Reading a nanobody interface with an XRE family regulator

The target is an XRE family transcriptional regulator from Empedobacter, possibly just one domain of it: MKYEKITNKEEATQAVLQIRQDINNYTNDTELAKDLKMAKLTLYKRLAFSDWKAHEINTLNELLNSFNEKV

The starting binder is a nanobody (VHH): QVQLQESGGGLVMTGGSLRLSCAVSGRTSSVNAVAWFRQAPGKEREFVSGMVLEYELTYSADSVKDRFTISRDKTKNTVYLQMNSLKPEDTAVYYCAARVSKILTGLRKPSNMDYWGQGTQVTVSS

In silico complex, binder last:
Amino acid sequence: MKYEKITNKEEATQAVLQIRQDINNYTNDTELAKDLKMAKLTLYKRLAFSDWKAHEINTLNELLNSFNEKV
Amino acid sequence: QVQLQESGGGLVMTGGSLRLSCAVSGRTSSVNAVAWFRQAPGKEREFVSGMVLEYELTYSADSVKDRFTISRDKTKNTVYLQMNSLKPEDTAVYYCAARVSKILTGLRKPSNMDYWGQGTQVTVSS
Repeated sequence: MKYEKITNKEEATQAVLQIRQDINNYTNDTELAKDLKMAKLTLYKRLAFSDWKAHEINTLNELLNSFNEKV
Repeated sequence: QVQLQESGGGLVMTGGSLRLSCAVSGRTSSVNAVAWFRQAPGKEREFVSGMVLEYELTYSADSVKDRFTISRDKTKNTVYLQMNSLKPEDTAVYYCAARVSKILTGLRKPSNMDYWGQGTQVTVSS
């Protein structure tokens, strides 16, 4: 499964929702927030309002690249 | 069902302040988020400020973030929008909207809101 590079805040929200749907990626939001290097409540705020910061988009793209590199 | 009623709009001079109220009634415990939108003549309805009620997580649009503050009075089931340093470009009909779903994503999109108030006019004169 390949994830496209995200380029804006709306794409970031959709990418995270897609990652959450794949049960093989994470079992809960605490694990996901940890890999995104943010507090769980920060993650919830980002999902609610799509107010992602540039460095968070960069972190998310690094995470997506790691998923794309798996065999 | 959920009903929303805005109040507090009116005419104000540039630089002035208003506080809008959104009274929430009906099945108030089902409401998980409240957001304010505004619509100027000839424009699409745009997000102004919103709150996820359980954690009071808030966000305001960049154009208003230093001037507008969203808050709530839990005991009155009322959400407020404090609008300071008003400008003529803030002139619009202001709506409050509620999300009852536990899926609290995309709160800046009008299409994700489940209930709407009737709107209150805010006019800022120079």

The site is mostly helical, comprising the target's E10, T13, Q14 and L17, then L41, Y44, K45, L47, A48 and F49, with S50 and D51 in a loop. The binder meets it through CDR2, CDR3 and framework residue F47. Numbering is sequential along each chain and follows no antibody scheme. Every structure and outcome here is computed, and none comes from a measurement. Each variant is compared with the baseline, the best design up to that point.

1. Against the target, the form with G to H at position 50 is predicted to perform far worse than the baseline. The binder's G50, in CDR2, only grazes the target's F49, and with histidine there the complex cannot be modelled reliably. Glycine has no side chain, so a plausible inference is that this spot lacks room for a ring. The baseline stands.

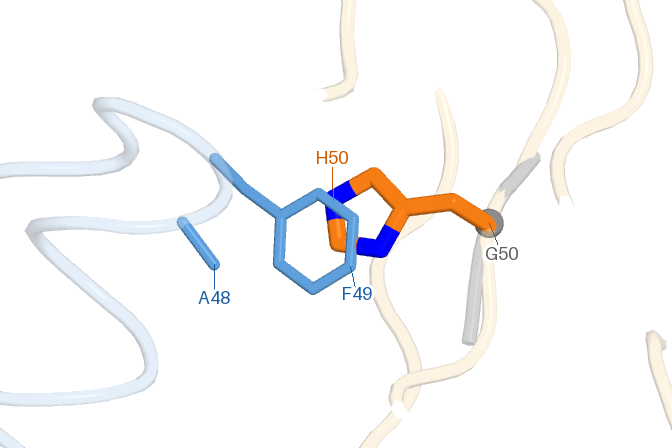
G to H at binder position 50, laid onto the baseline's pose near the target's A48 and F49, with the old side chain gray, the new one orange and target residues blue. These views use one predicted model apiece and draw its polar contacts as dashes; the discussion ignores those that don't recur across predictions.

2. Consider G to A at position 106, which is expected to leave binding about the same. This CDR3 residue forms backbone-to-backbone hydrogen bonds with the target's L47 and A48, and alanine keeps them. Such bonds need no particular side chain, and the added methyl seems to fit without contributing. Glycine stays.

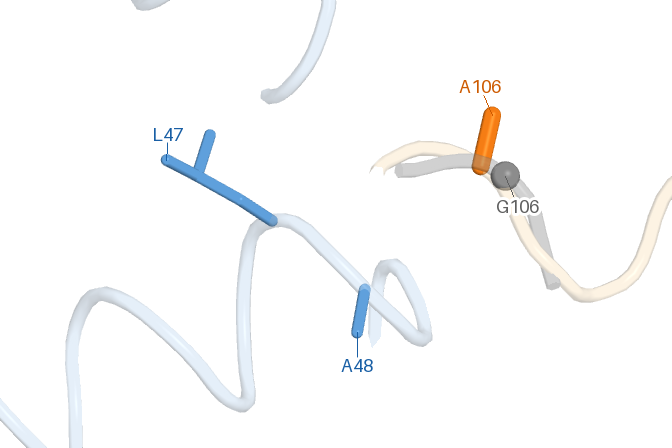
G to A at binder position 106, with the target's L47 and A48.

3. L to I at position 57 and L to G at position 107 are evaluated together, and the prediction is strongly unfavorable. In the baseline, the binder's L57 rests against the target's Y44 and K45, while its L107 lies against the target's A48 and F49 and makes a backbone hydrogen bond to A48. The variant has no dependable pose. Removing a leucine side chain could well be costly, but the two replacements cannot be separated, and neither is kept.

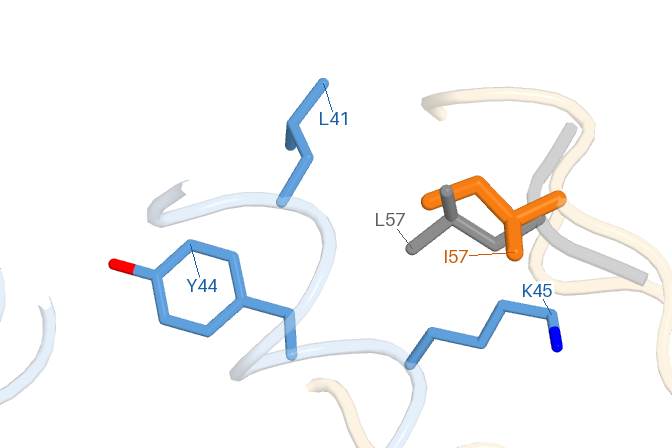
L to I at binder position 57, laid onto the baseline's pose beside the target's L41, Y44 and K45.

4. With T to G at position 105 and L to I at position 107, the binder is predicted to be much looser than the baseline. Its T105 normally touches the target's L17 and L47. Glycine removes that side chain while isoleucine reshapes a nearby CDR3 contact, and the model no longer places the binder with confidence. Either change could contribute, and both are dropped.

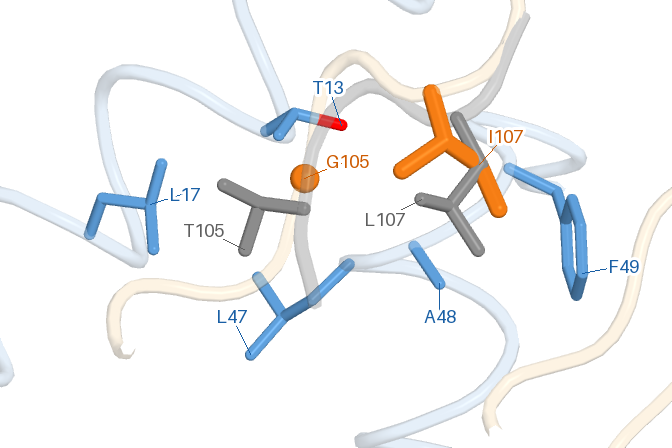
T to G at binder position 105 and L to I at 107, with the target's T13, L17, L47, A48 and F49.

5. The variant with Y to H at position 59 and G to R at position 106 probably binds better, by the prediction. The binder's H59 touches the target's F49 and D51, as tyrosine did. Its R106 keeps the backbone bonds and extends along the target's T13, Q14 and L17. That added surface is an appealing explanation, although the pair shares the credit. Both replacements enter the baseline.

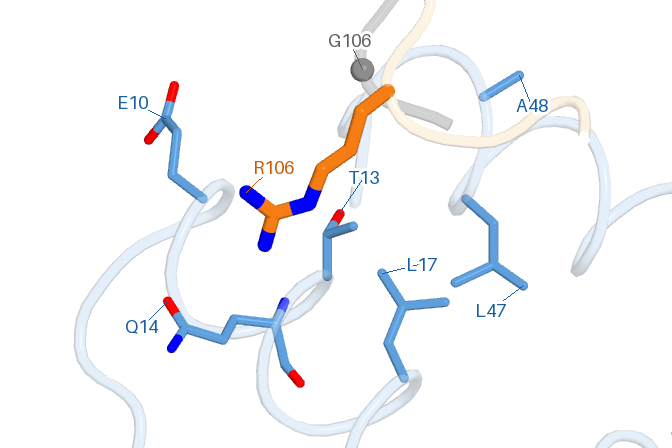
G to R at binder position 106, with the target's E10, T13, Q14, L17, L47 and A48.

6. The change is L to I at position 107, now alone, and the computed verdict is destabilizing for binding. Isoleucine retains the backbone bond to the target's A48 and the contacts with A48 and F49, so the contacts do not explain the loss. Its branch lies closer to the backbone than leucine's and may fit less comfortably. Leucine stays.

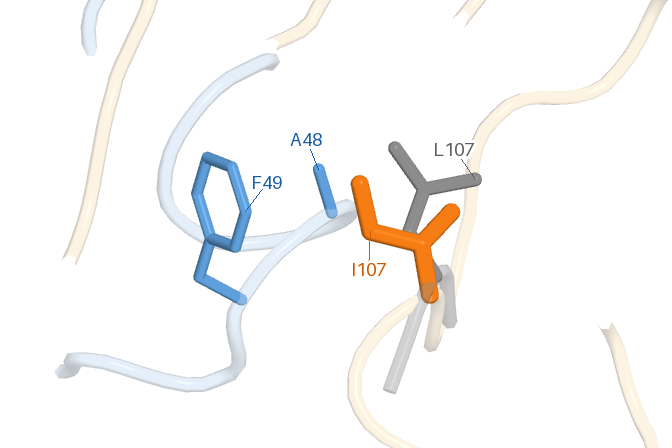
L to I at binder position 107, with the target's A48 and F49.

7. The form with Met replaced, M to I at position 51, is predicted to perform on a par with the baseline. Both side chains at this CDR2 position make only glancing contact with the target's F49, so there is presumably little to gain or lose by the exchange. The baseline keeps methionine.

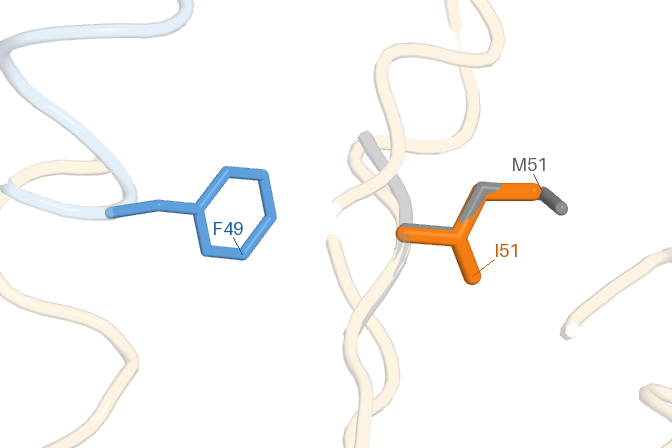
M to I at binder position 51, with the target's F49.

8. Consider L to V at position 57 with R to Q at position 106, which is expected to worsen binding. The binder's V57 touches the target's L41 and K45, giving up Y44. Its Q106 holds the backbone bonds and the contact with the target's T13 but loses Q14 and L17. Both side chains are shorter, and reduced coverage at either place could be responsible. Neither is adopted.

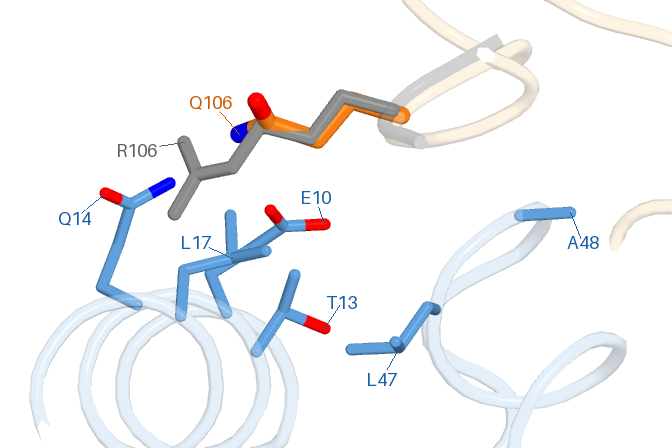
R to Q at binder position 106, with the target's E10, T13, Q14, L17, L47 and A48.

9. Y to F at position 55 is evaluated, and the predicted effect on binding is neutral. Either ring at this CDR2 position leans on the target's L41. The two differ only by a hydroxyl, which apparently adds little against a nonpolar leucine. Tyrosine remains.

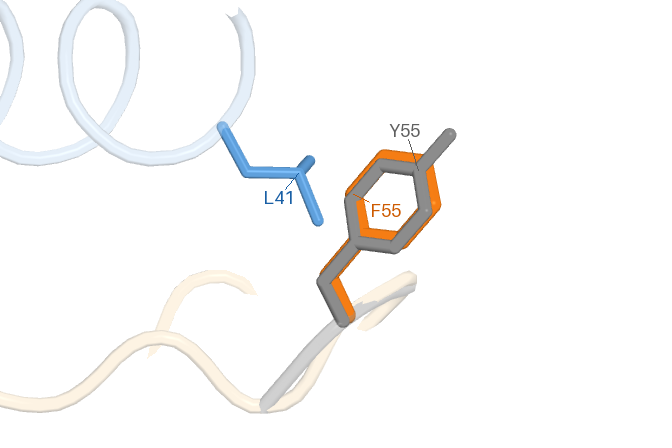
Y to F at binder position 55, with the target's L41.

10. With R to Y at position 108, the binder is predicted to be tighter than the baseline. In the baseline, this CDR3 arginine forms a salt bridge with the target's E10, touches F49 and hydrogen-bonds to its backbone. Tyrosine instead hydrogen-bonds to the target's E10 and S50 and lies across A48, F49 and S50. The ring's broader contact seems to outweigh the lost charge pair, even as the binder's T105 leaves the target's L17 and its R106 stops packing against Q14. Y108 is carried forward.

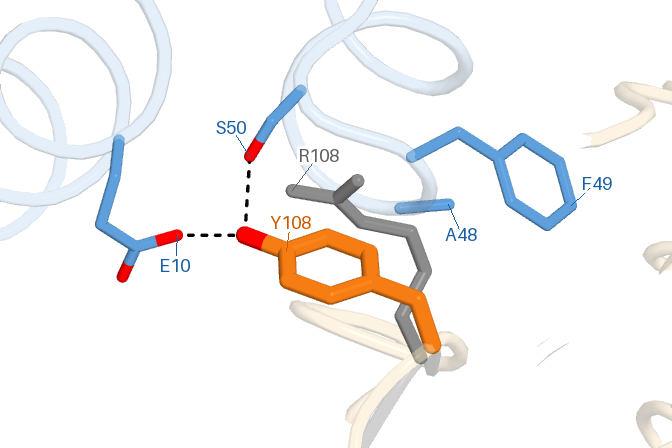
R to Y at binder position 108, with the target's E10, A48, F49 and S50.

11. The variant with L to M at position 104 is expected to bind far worse. The binder's L104 only brushes the target's L47 and A48, yet methionine leaves the pose unresolved. So little contact does not account for the result. Leucine may help hold CDR3 in shape, and it stays.

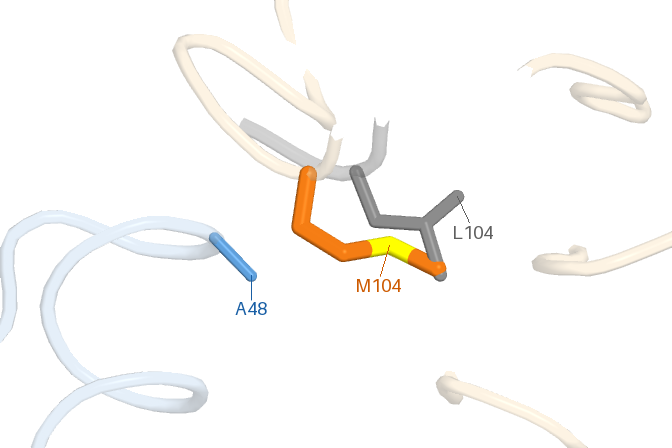
L to M at binder position 104, laid onto the baseline's pose near the target's A48.

12. The changes are R to H at position 106 and L to V at position 107, and the computed verdict is strongly destabilizing. In the current baseline, the binder's R106 adds to its backbone bonds a salt bridge with the target's E10, a hydrogen bond to Q14 and contact with T13. No reliable pose emerges for the variant. Valine branches near the backbone, like the isoleucine of variant 6, but histidine may also contribute. Both are set aside.

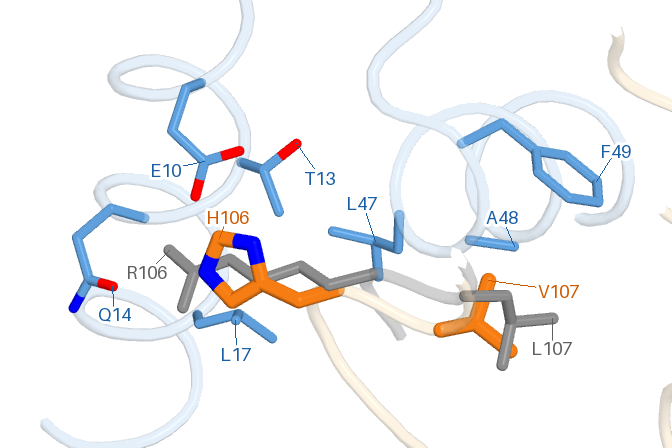
R to H at binder position 106 and L to V at 107, laid onto the baseline's pose with the target's E10, T13, Q14, L17 and L47 to F49.

13. Against the target, the form with G to L at position 50 is predicted to perform far worse than the baseline. Leucine does settle against the target's F49, which glycine scarcely reaches. However, the binder's F47 and V52 both lose that ring, and its T58 loses a backbone hydrogen bond to the target's K45. New contacts from the binder's L57 to the target's L41, and from T105 to the target's L17, do not appear to compensate. The added bulk seems to displace its neighbors, and glycine stays.

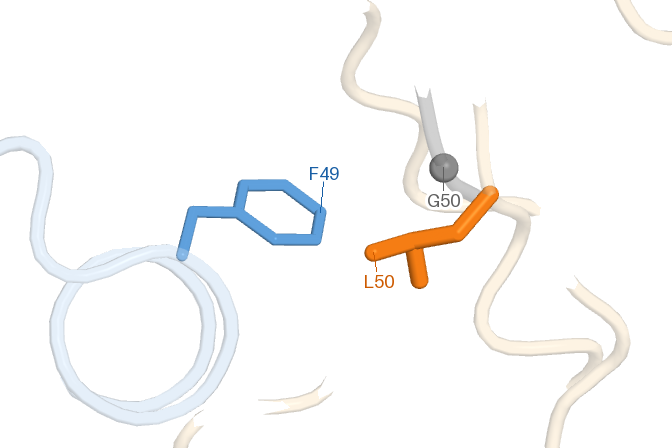
G to L at binder position 50, with the target's F49.

14. Consider R to N at position 106 with Y to K at position 108, which is expected to weaken binding. The binder's N106 retains only the backbone bonds, losing the target's E10, T13 and Q14. Its K108 touches the target's F49 and bonds to that backbone but gives up E10, A48 and S50. The binder's T105 regains the target's L17. Both replaced positions cover less surface, so either may be responsible, and the baseline stands.

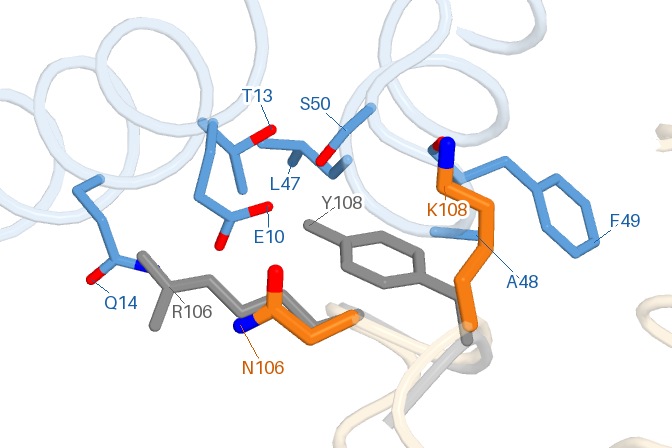
R to N at binder position 106 and Y to K at 108, with the target's E10, T13, Q14 and L47 to S50.

15. G to R at position 50 and T to F at position 58 are evaluated together, and the prediction is strongly unfavorable. The model finds no trustworthy arrangement, so the fate of the bond from the binder's T58 to the target's K45 is unknown. Crowding at position 50 would agree with variants 1 and 13, but phenylalanine's part is not isolated. Neither is retained.

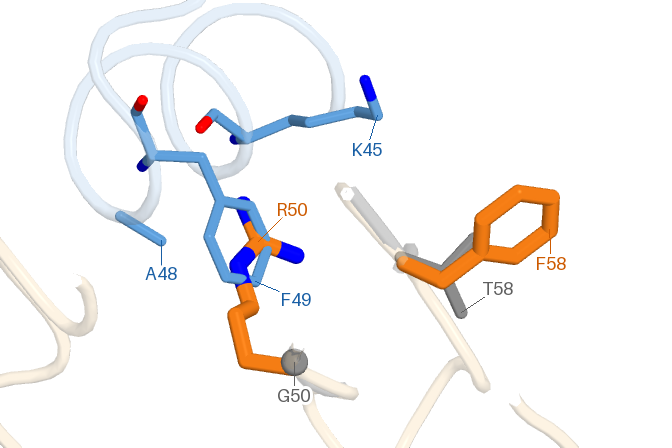
G to R at binder position 50 and T to F at 58, laid onto the baseline's pose with the target's K45, A48 and F49.

16. With G to K at position 50 and R to K at position 106, the binder is predicted to be much looser than the baseline. Its placement is uncertain. Lysine preserves the charge at 106, though not arginine's hydrogen-bonding geometry. Since added bulk at 50 fares badly even alone, this says little about lysine at 106. The baseline is unchanged.

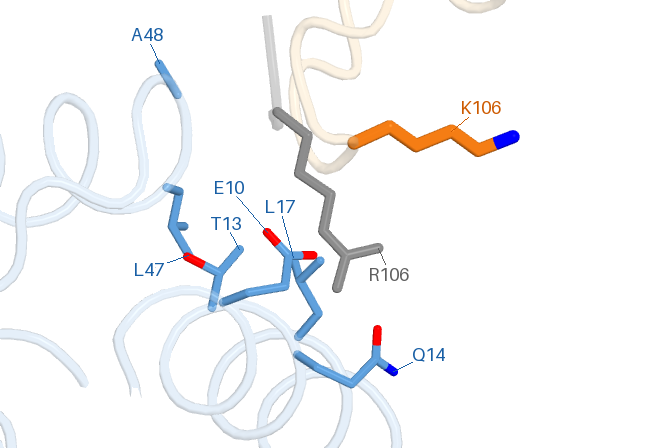
R to K at binder position 106, laid onto the baseline's pose with the target's E10, T13, Q14, L17, L47 and A48.

17. The variant with Y to M at position 55 is expected to bind about equally well. Methionine keeps the contact with the target's L41 and also reaches Y44, to no clear advantage. Together with variant 9, this suggests that several sizable side chains can cover this patch. Tyrosine stays.

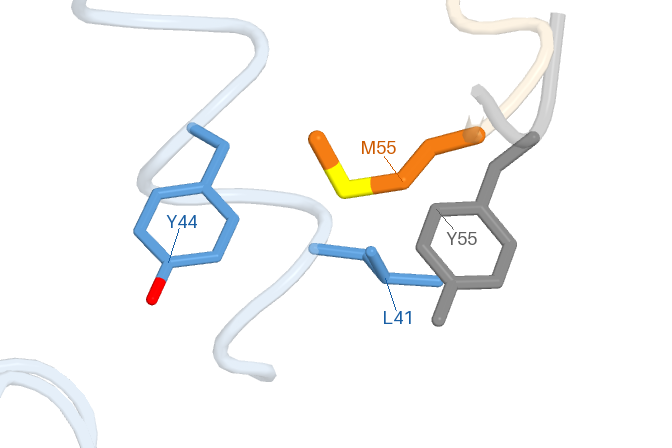
Y to M at binder position 55, with the target's L41 and Y44.

18. The change is K to Y at position 109, and the computed verdict is strongly destabilizing. This CDR3 lysine makes only marginal contact with the target's E10, yet with tyrosine no credible pose is found. Losing a positive charge near a glutamate may matter, as may the ring's bulk, but the contacts cannot decide. Lysine is kept.

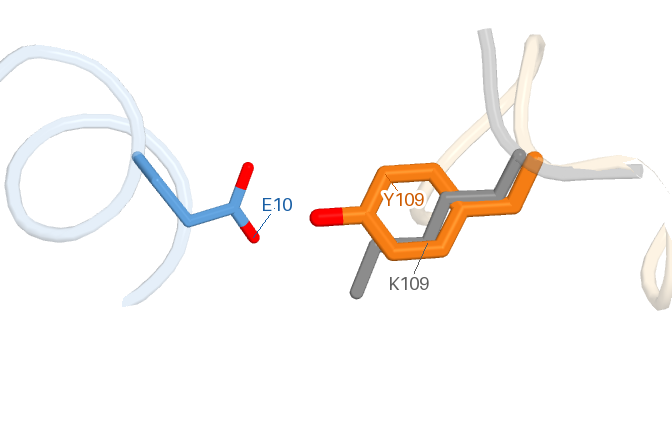
K to Y at binder position 109, laid onto the baseline's pose near the target's E10.

19. Against the target, the form with R to F at position 106 is predicted to perform better than the baseline. Phenylalanine surrenders the salt bridge with the target's E10 and the hydrogen bond to Q14, but it lies against E10, T13, Q14 and L17 and preserves the backbone bonds. The binder's T105 regains the target's L17, while its Y108 loses the bond to E10 and the contact with A48. Broad, flat contact seems to suit this helix face better than arginine's polar bonds. F106 is carried forward.

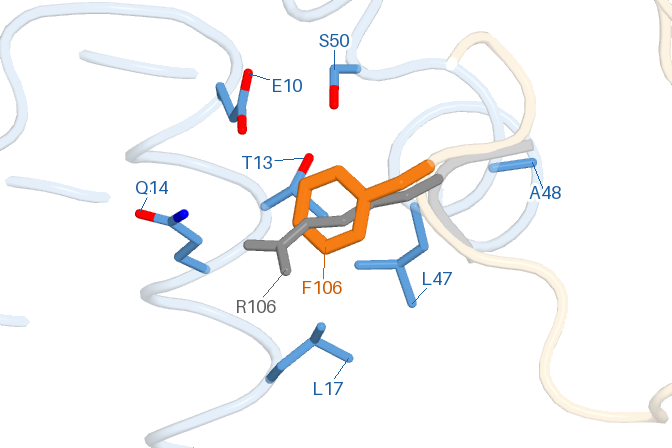
R to F at binder position 106, with the target's E10, T13, Q14, L17, L47, A48 and S50.

The best design overall carries Y to H at position 59, G to F at position 106 and R to Y at position 108. It is predicted to bind far better than the start, with a confidently modelled interface: QVQLQESGGGLVMTGGSLRLSCAVSGRTSSVNAVAWFRQAPGKEREFVSGMVLEYELTHSADSVKDRFTISRDKTKNTVYLQMNSLKPEDTAVYYCAARVSKILTFLYKPSNMDYWGQGTQVTVSS

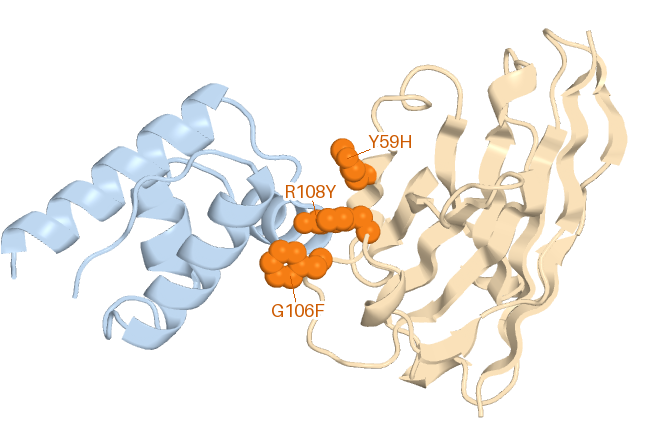
The whole final complex, with the target pale blue, the binder pale orange and the side chains that differ from the start as orange spheres.

The predictions favor a binder that surrounds the target's F49, here with its F47, V52, H59, L107 and Y108, and whose backbone at 106 and 107 bonds to that of the target's L47 and A48. They favor phenylalanine at binder position 106 to cover the target's helix from E10 to L17, leucine at 107, and tyrosine at 108 to touch and hydrogen-bond to the target's S50. The binder's K109 is worth keeping, and in the final model it forms a salt bridge with the target's E10.

Binder position 55, against the target's L41, accepts tyrosine, phenylalanine or methionine. The binder's L57 and T58 hold the target's Y44 and K45 region, and its T105 meets the target's L17 and L47, but these three, like position 59, change only in pairs, so their individual preferences remain open. The predictions argue against bulk at binder position 50, isoleucine at 107, methionine at 104 and tyrosine at 109. They also caution against assuming that a residue with little target contact is free to change.